Nanobody design against a molybdopterin synthase catalytic subunit

The binder covers a patch of helix, strand and loop on the molybdopterin synthase catalytic subunit from Verrucomicrobiales, where nonpolar side chains lie beside polar groups and exposed backbone. All structures and outcomes here are computed, and none has been confirmed by experiment.

Target sequence: MHKLDLFLSNKALENTDPEWNPQFGAELIFWGVVRKIEKGKIIKGIEYSSYEDMAYKIAKNMSDEAFTKFGDHNAKIIHRIGFVPVCKPSVVLRVSTPHSKSSYQLSEWYLDKIKNTLPIWKKFI

Starting nanobody (VHH): QVQLAETGGGLVQPGGARTLSCAASESVESFFQMGWYRQAPGKPRELVAEIYVKGGLRYGDSLKGRFTISRDNAANTVNLQMNNLAPEDTALYYCNAIDASPRGSKEYWGQGTQVTVSS

Here is the predicted structure of the unmutated complex.
């Protein structure tokens, strides 16, 4: 069994304790934070936009692929939409798995997919 | 109007290899996503491979790592390298492209190229 929840939020990100699964003994949490310098230039922040319907569809495909490769897990992605200033988080990823090895593997895998497949566009401000 | 043209189909022996190419009337980098899908007679169309402009890749579950999708910006094509072909790979192979933005998306399909793996 696997579940990925994707939330696209126009508010500052919060990350509250989840409802833990009795079968899952490991969880990794990753925060993506907007840096001051991007591509050699000082920025004030990042403006994020998304095509939400496509984002949810790709997230479903992503979770099915993750289950095939890594097995049972839960994951949550909360990505901020709109302007995110420097030193504020733009994304949080939570990955819960039966054992710690797969938590590390899945977290790295999911982060790659978020970056390289989701229809989320950014503009440096 | 976006046009997609598949080439590279034909007859191939079991165990053989083949490269399909999809030429686009616009820059292949301008699409959010391009991909290859296939349909055998009497079966639903299924995913073979997708390539995202941001660099991501996705493959169909049944391919067992035998197929590789790539983008050739110089030739303005998206290519599918198929290795170790088997009769079950016989199908009409379609190129697909999605142009997407925060406001919506538009999907385009090619006419398809037949790949036939002889028994």
């Amino acid at each position: 069994m696997h579940k990925l929840d994707l939330f696209l939020s126009n508010k500052a990100l919060e990350n509250t304790d989840p409802e833990w699964n009795p079968q899952f003994g490991a969880e990794l949490i990753f925060w993506g934070v907007v840096r001051k310098i991007e591509k050699g230039k000082i920025i004030k922040g990042i403006e994020y936009s998304s095509y939400e319907d496509m984002a949810y569809k790709i997230a479903k495909n992503m979770s099915d692929e993750a289950f095939t490769k890594f097995g049972d897990h839960n994951a949550k992605i909360i990505h901020r939409i709109g302007f995110v200033p420097v030193c504020k988080p733009s994304v949080v990823l939570r990955v819960s798995t039966p054992h710690s090895k797969s938590s590390y593997q899945l977290s790295e895998w999911y982060l790659d997919k978020i970056k390289n497949t989701l229809p989320i566009w950014k503009k440096f401000i | 109007q976006v046009q997609l043209a598949e080439t590279g189909g034909g007859l191939v022996q079991p165990g053989g290899a083949r490269t399909l190419s999809c030429a686009a009337s616009e820059s292949v980098e301008s699409f959010f996503q391009m991909g290859w899908y296939r349909q055998a007679p009497g079966k639903p169309r299924e995913l073979v491979a997708e390539i995202y402009v941001k660099g991501g890749l996705r493959y169909g579950d049944s391919l067992k790592g035998r197929f590789t999708i790539s983008r050739d910006n110089a030739a303005n094509t998206v290519n599918l390298q198929m290795n170790n072909l088997a009769p079950e790979d016989t199908a009409l192979y379609y190129c697909n492209a999605i142009d997407a933005s925060p406001r919506g998306s538009k999907e385009y399909w090619g006419q398809g190229t037949q790949v036939t793996v002889s028994s």

Numbering runs sequentially along each chain rather than by an antibody scheme. Mutations are always in the binder, and each candidate is compared with the parent sequence, the best design up to that point.

1. Should Tyr52→Phe, Ser101→Thr and Ser105→Leu be made, predicted recognition of the target will deteriorate sharply. In the parent, Tyr52 of CDR2 rests against target Thr117. In CDR3, Ser101 grazes target Tyr51 and Trp121, and Ser105 lies against that same tyrosine. The candidate has no reliable placement, so the cause is unresolved, though leucine may be too bulky at 105.

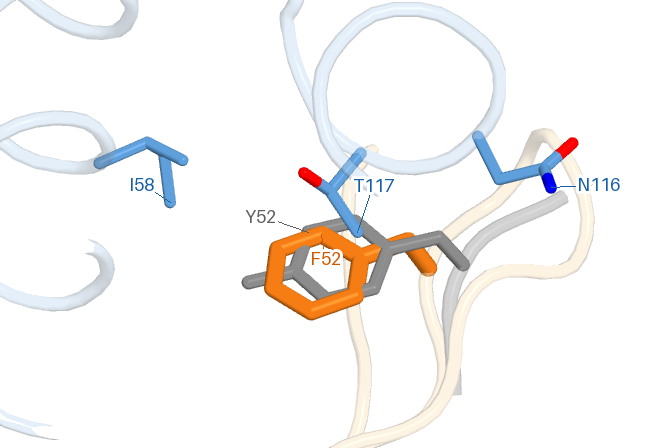
Tyr52→Phe beside target Ile58, Asn116 and Thr117, with the old side chain gray, the new one orange and target residues blue. Dashes in these pictures mark polar contacts in a single prediction; the description keeps to bonds found in a majority of the models.

2. The Tyr52→Asn, Leu57→Phe, Ser105→Asp variant is predicted to bind much more weakly than the parent. No dependable complex emerges. The mutations remove the ring next to target Thr117, put a charge beside target Tyr51 and enlarge CDR2 residue 57, whose backbone hydrogen-bonds to target Lys113 in the parent. Any of these could contribute.

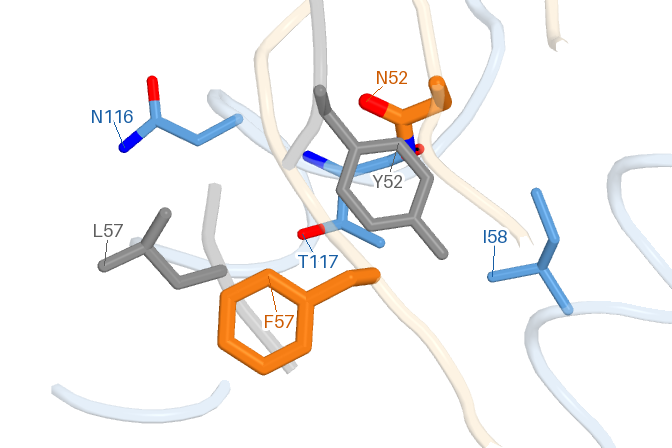
Tyr52→Asn and Leu57→Phe, with target Ile58, Asn116 and Thr117.

3. Tyr52→Phe with Leu57→Ile likely makes a looser binder. Phe52 keeps target Thr117 and reaches target Ile58, Ile57 retains the backbone bond to target Lys113, and binder Ala100 gains contact with target Met54. These contacts do not explain the decline, but they show that Phe52 can be accommodated in a modelled complex.

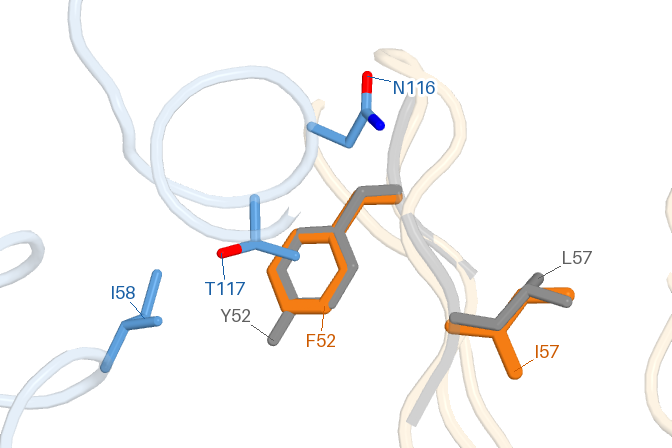
Tyr52→Phe and Leu57→Ile, with target Ile58, Asn116 and Thr117.

4. With Phe31→Ile and Arg103→Ser, recognition is predicted to improve. Neither position 31 in CDR1 nor 103 in CDR3 touches the target consistently, before or after. The benefit may be indirect, perhaps through loop shape. Both mutations enter the parent sequence.

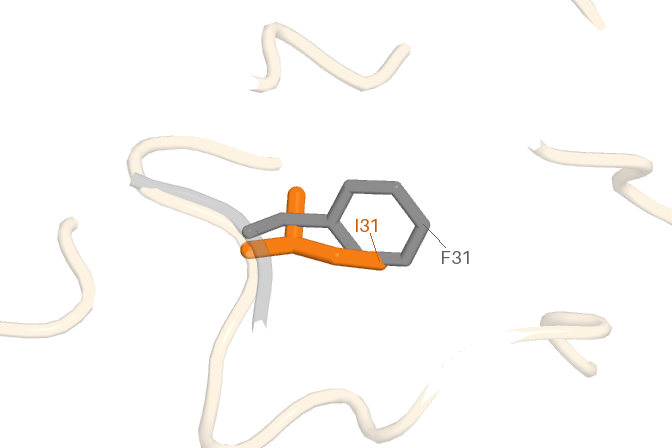
Phe31→Ile, with no target residue near enough to draw.

5. The Tyr52→Glu, Arg58→His variant is a far weaker binder in the prediction, with no trustworthy placement. Glutamate puts a charge where an aromatic ring met target Thr117. Histidine lacks the reach of the CDR2 arginine that lay against target Asn61. Either change could be responsible.

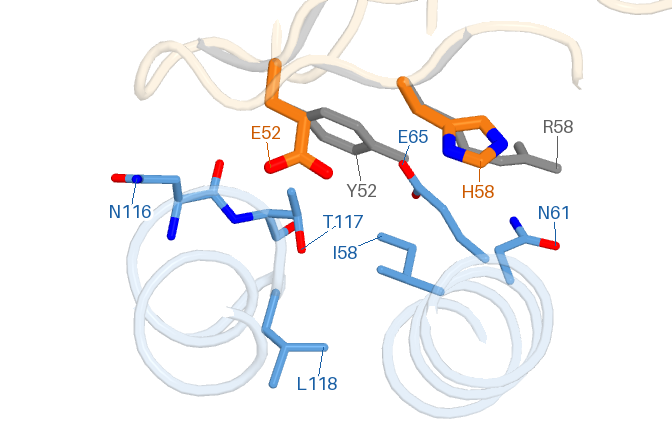
Tyr52→Glu and Arg58→His laid onto the parent's pose, with target Ile58, Asn61, Glu65, Asn116, Thr117 and Leu118.

6. Phe32→Trp with Gly55→Leu is expected to loosen binding greatly. The parent's Phe32, in CDR1, nestles among target Met54, Ile58, Leu118, Pro119 and Trp121, while Gly55 in CDR2 skims target Asn116. The candidate finds no convincing position. Tryptophan may overfill the nonpolar hollow, or leucine may strain a turn that needs glycine.

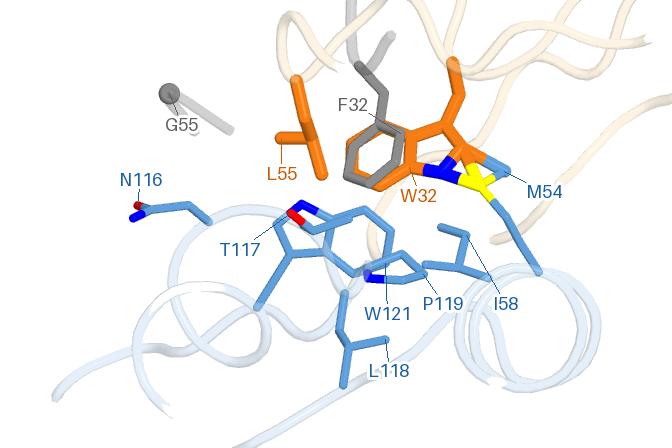
Phe32→Trp and Gly55→Leu, with target Met54, Ile58, Asn116, Thr117, Leu118, Pro119 and Trp121.

7. Should Gly56→Lys and Arg58→His be made, modelled recognition will fall steeply. The parent's Gly56 forms a backbone-to-backbone hydrogen bond with target Asn116, a close approach that a long side chain could disturb. The complex becomes too uncertain to read, and this effect cannot be separated from shortening the residue beside target Asn61.

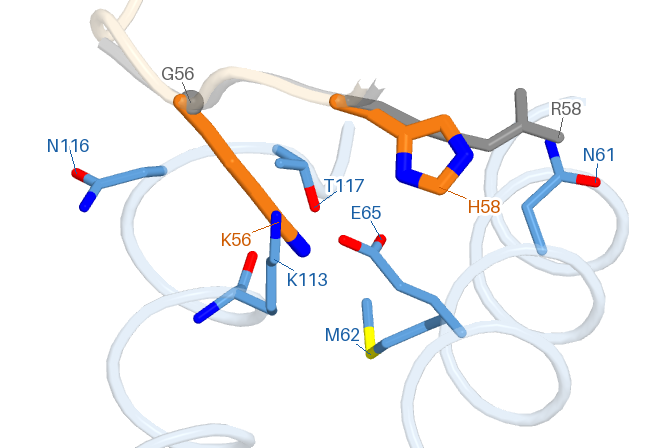
Gly56→Lys and Arg58→His laid onto the parent's pose, with target Asn61, Met62, Glu65, Lys113, Asn116 and Thr117.

8. The Val28→Ile, Gln33→Leu, Ser105→Ala variant is predicted to be a stronger binder than the parent. In CDR1, residue 28 still makes no lasting contact and residue 33 still only brushes target Met54. Ala105 lies against target Tyr51 as serine did. Less polar side chains may suit those neighbors, although the unchanged contacts single out no mutation. All three are carried forward.

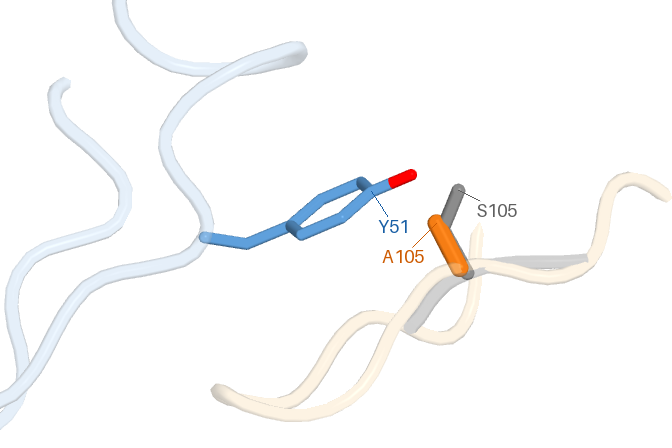
Ser105→Ala beside target Tyr51.

9. Lys54→Tyr, Leu57→Trp and Pro102→Trp likely make a much looser binder, and the model cannot place it reliably. In the parent, Lys54 of CDR2 lies along target Asn116 and hydrogen-bonds to the backbone of target Leu118 and Ile120. Pro102 of CDR3 fits against target Ser49 and Trp121. Large rings at these sites, and at 57 near target Lys113, plausibly disrupt both polar bonding and fit.

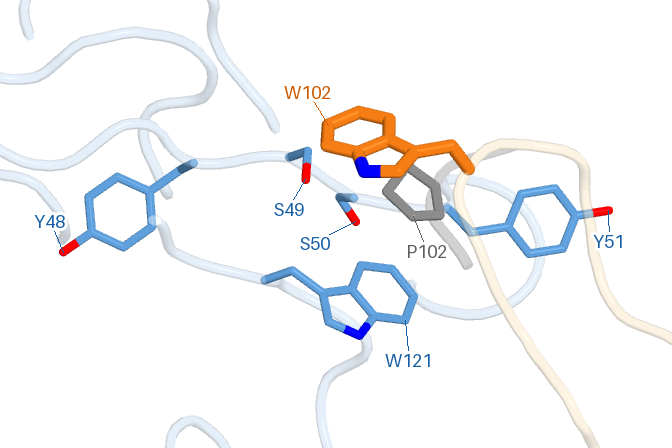
Pro102→Trp laid onto the parent's pose, with target Tyr48, Ser49, Ser50, Tyr51 and Trp121.

10. With Leu57→His and Ala100→Gly, predicted recognition deteriorates markedly. His57 preserves the backbone bond to target Lys113, but Gly100 loses alanine's contact with target Trp121. Removing that methyl group, and making CDR3 more flexible, is the more visible explanation, though histidine may also carry a cost.

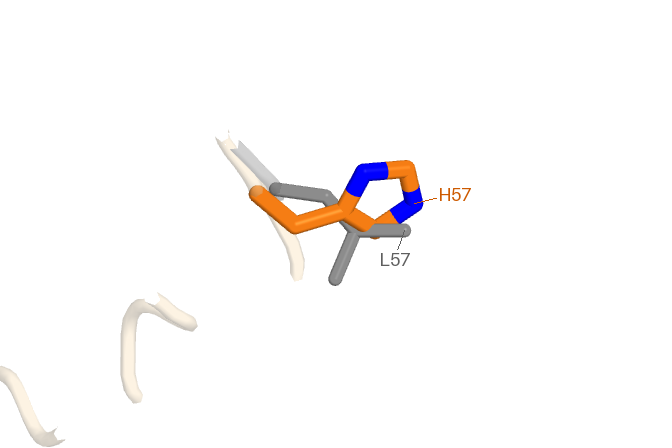
Leu57→His, with no target residue near enough to draw.

11. The Lys54→Leu, Gly104→Trp variant is computed to bind far more weakly, without a settled position on the target. Leucine's side chain cannot donate the hydrogen bonds that lysine offers to the backbone of target Leu118 and Ile120. Tryptophan also adds considerable bulk where CDR3 only skirted target Tyr51.

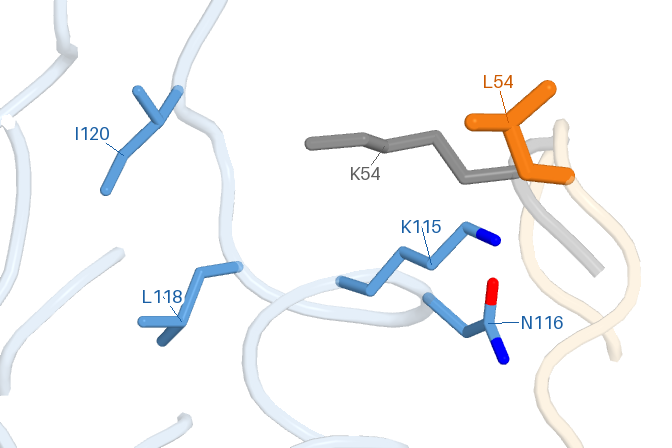
Lys54→Leu laid onto the parent's pose, with target Lys115, Asn116, Leu118 and Ile120.

12. Lys54→Gln, Ser101→Gln and Ser103→Leu are expected to give a looser binder. Gln54 keeps target Asn116 and the backbone bond to Leu118, but loses the bond to Ile120. Gln101 remains marginal to the interface, Leu103 gives up serine's faint contact with target Tyr51, and binder Phe32 loses target Trp121. Glutamine appears to replace lysine only partly, although the CDR3 changes may share responsibility.

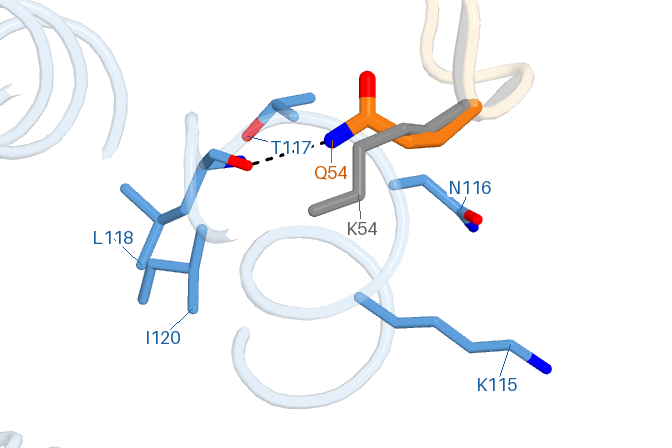
Lys54→Gln, with target Lys115, Asn116, Thr117, Leu118 and Ile120.

13. Should Asp99→Lys and Gly104→Ser be made, predicted recognition will improve. Residue 99 has no persistent target contact with either charge, and Ser104 grazes target Tyr51 as glycine did. The contacts leave the gain unexplained, though a steadier CDR3 is one possibility. Both mutations join the parent sequence.

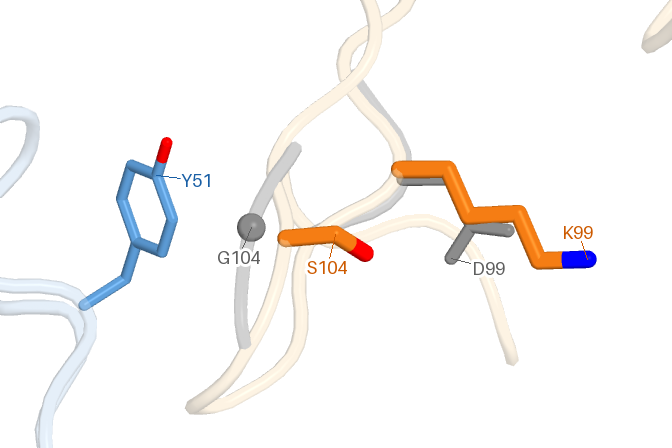
Asp99→Lys and Gly104→Ser, with target Tyr51.

14. The Ile98→Ser, Ser101→Asn variant is predicted to be a much weaker binder. Ile98 in CDR3 sits against target Met54, which serine hardly reaches. Asn101 loses the light touch on target Trp121, and binder Pro102 parts from target Ser49 and Trp121. Binder Lys54 gains a bond to the backbone of target Lys115, and binder Arg58 meets target Glu65, but these apparently cannot offset the lost CDR3 packing.

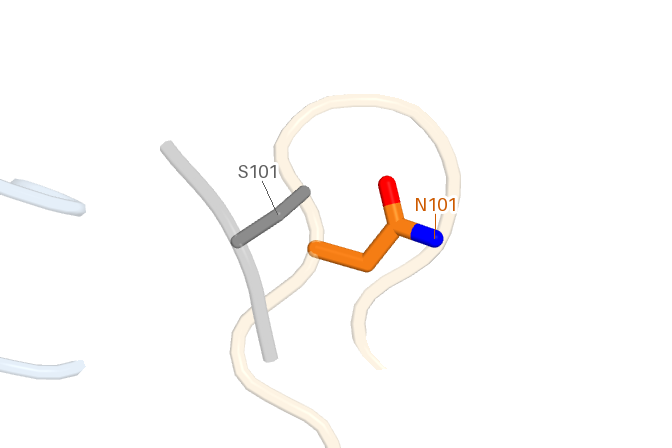
Ser101→Asn, with the old binder laid onto the new pose and no target residue near enough to draw.

15. Leu57→Phe with Arg58→Glu likely loosens binding. Phe57 loses the backbone bond to target Lys113 and keeps only a glancing contact. Glu58 trades arginine's contact with target Asn61 for a salt bridge to that lysine, but sits near the like charge of target Glu65. Repulsion and the lost hydrogen bond may outweigh the new ion pair.

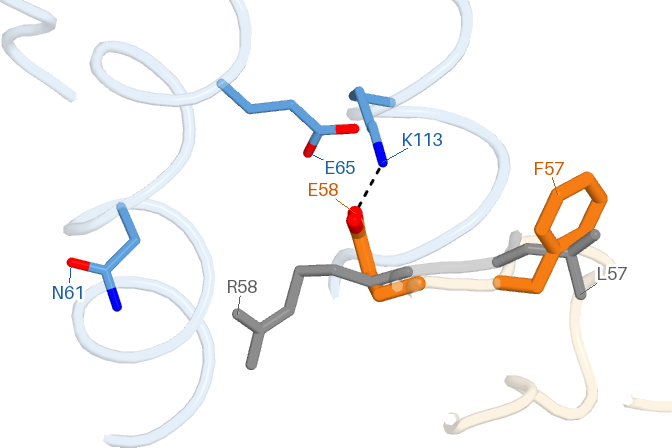
Leu57→Phe and Arg58→Glu, with target Asn61, Glu65 and Lys113.

The best design overall is candidate 13, which carries Val28→Ile, Phe31→Ile, Gln33→Leu, Asp99→Lys, Arg103→Ser, Gly104→Ser and Ser105→Ala. Its modelled interface is confident, and it is predicted to bind far better than the starting nanobody.

Final sequence: QVQLAETGGGLVQPGGARTLSCAASESIESIFLMGWYRQAPGKPRELVAEIYVKGGLRYGDSLKGRFTISRDNAANTVNLQMNNLAPEDTALYYCNAIKASPSSAKEYWGQGTQVTVSS

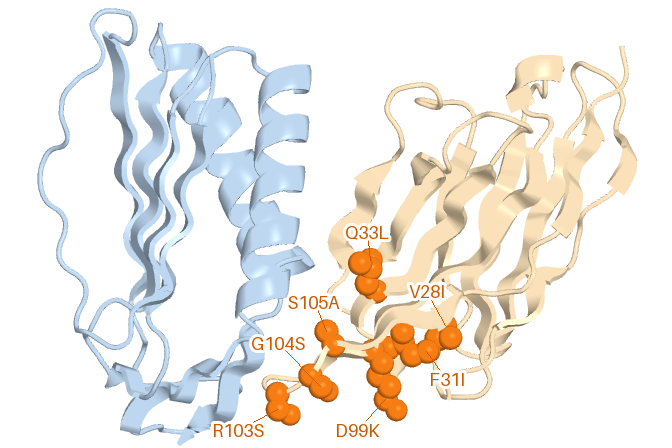
The whole final complex, with the target pale blue, the binder pale orange and side chains that differ from the start as orange spheres.

The predictions favor keeping the central contacts and varying their surroundings, though mutations come in groups and individual preferences remain inferences. The nonpolar contacts come from binder Phe32 against target Met54, Leu118, Pro119 and Trp121, Ile98 against Met54, and compact Ala100 and Pro102 against Trp121. A small residue at binder position 105 suits target Tyr51.

In CDR2, the predictions favor Tyr52 over target Ile58 and Thr117, and Lys54 as a long hydrogen-bond donor to the backbone of target Leu118 and Ile120. They also favor Gly56 and Leu57, whose backbones bond to target Asn116 and Lys113, and Arg58 beside target Asn61. They discourage larger rings at close-fitting sites, side chains on the CDR2 glycines, trimming residues 98 and 100, and an acid near target Glu65.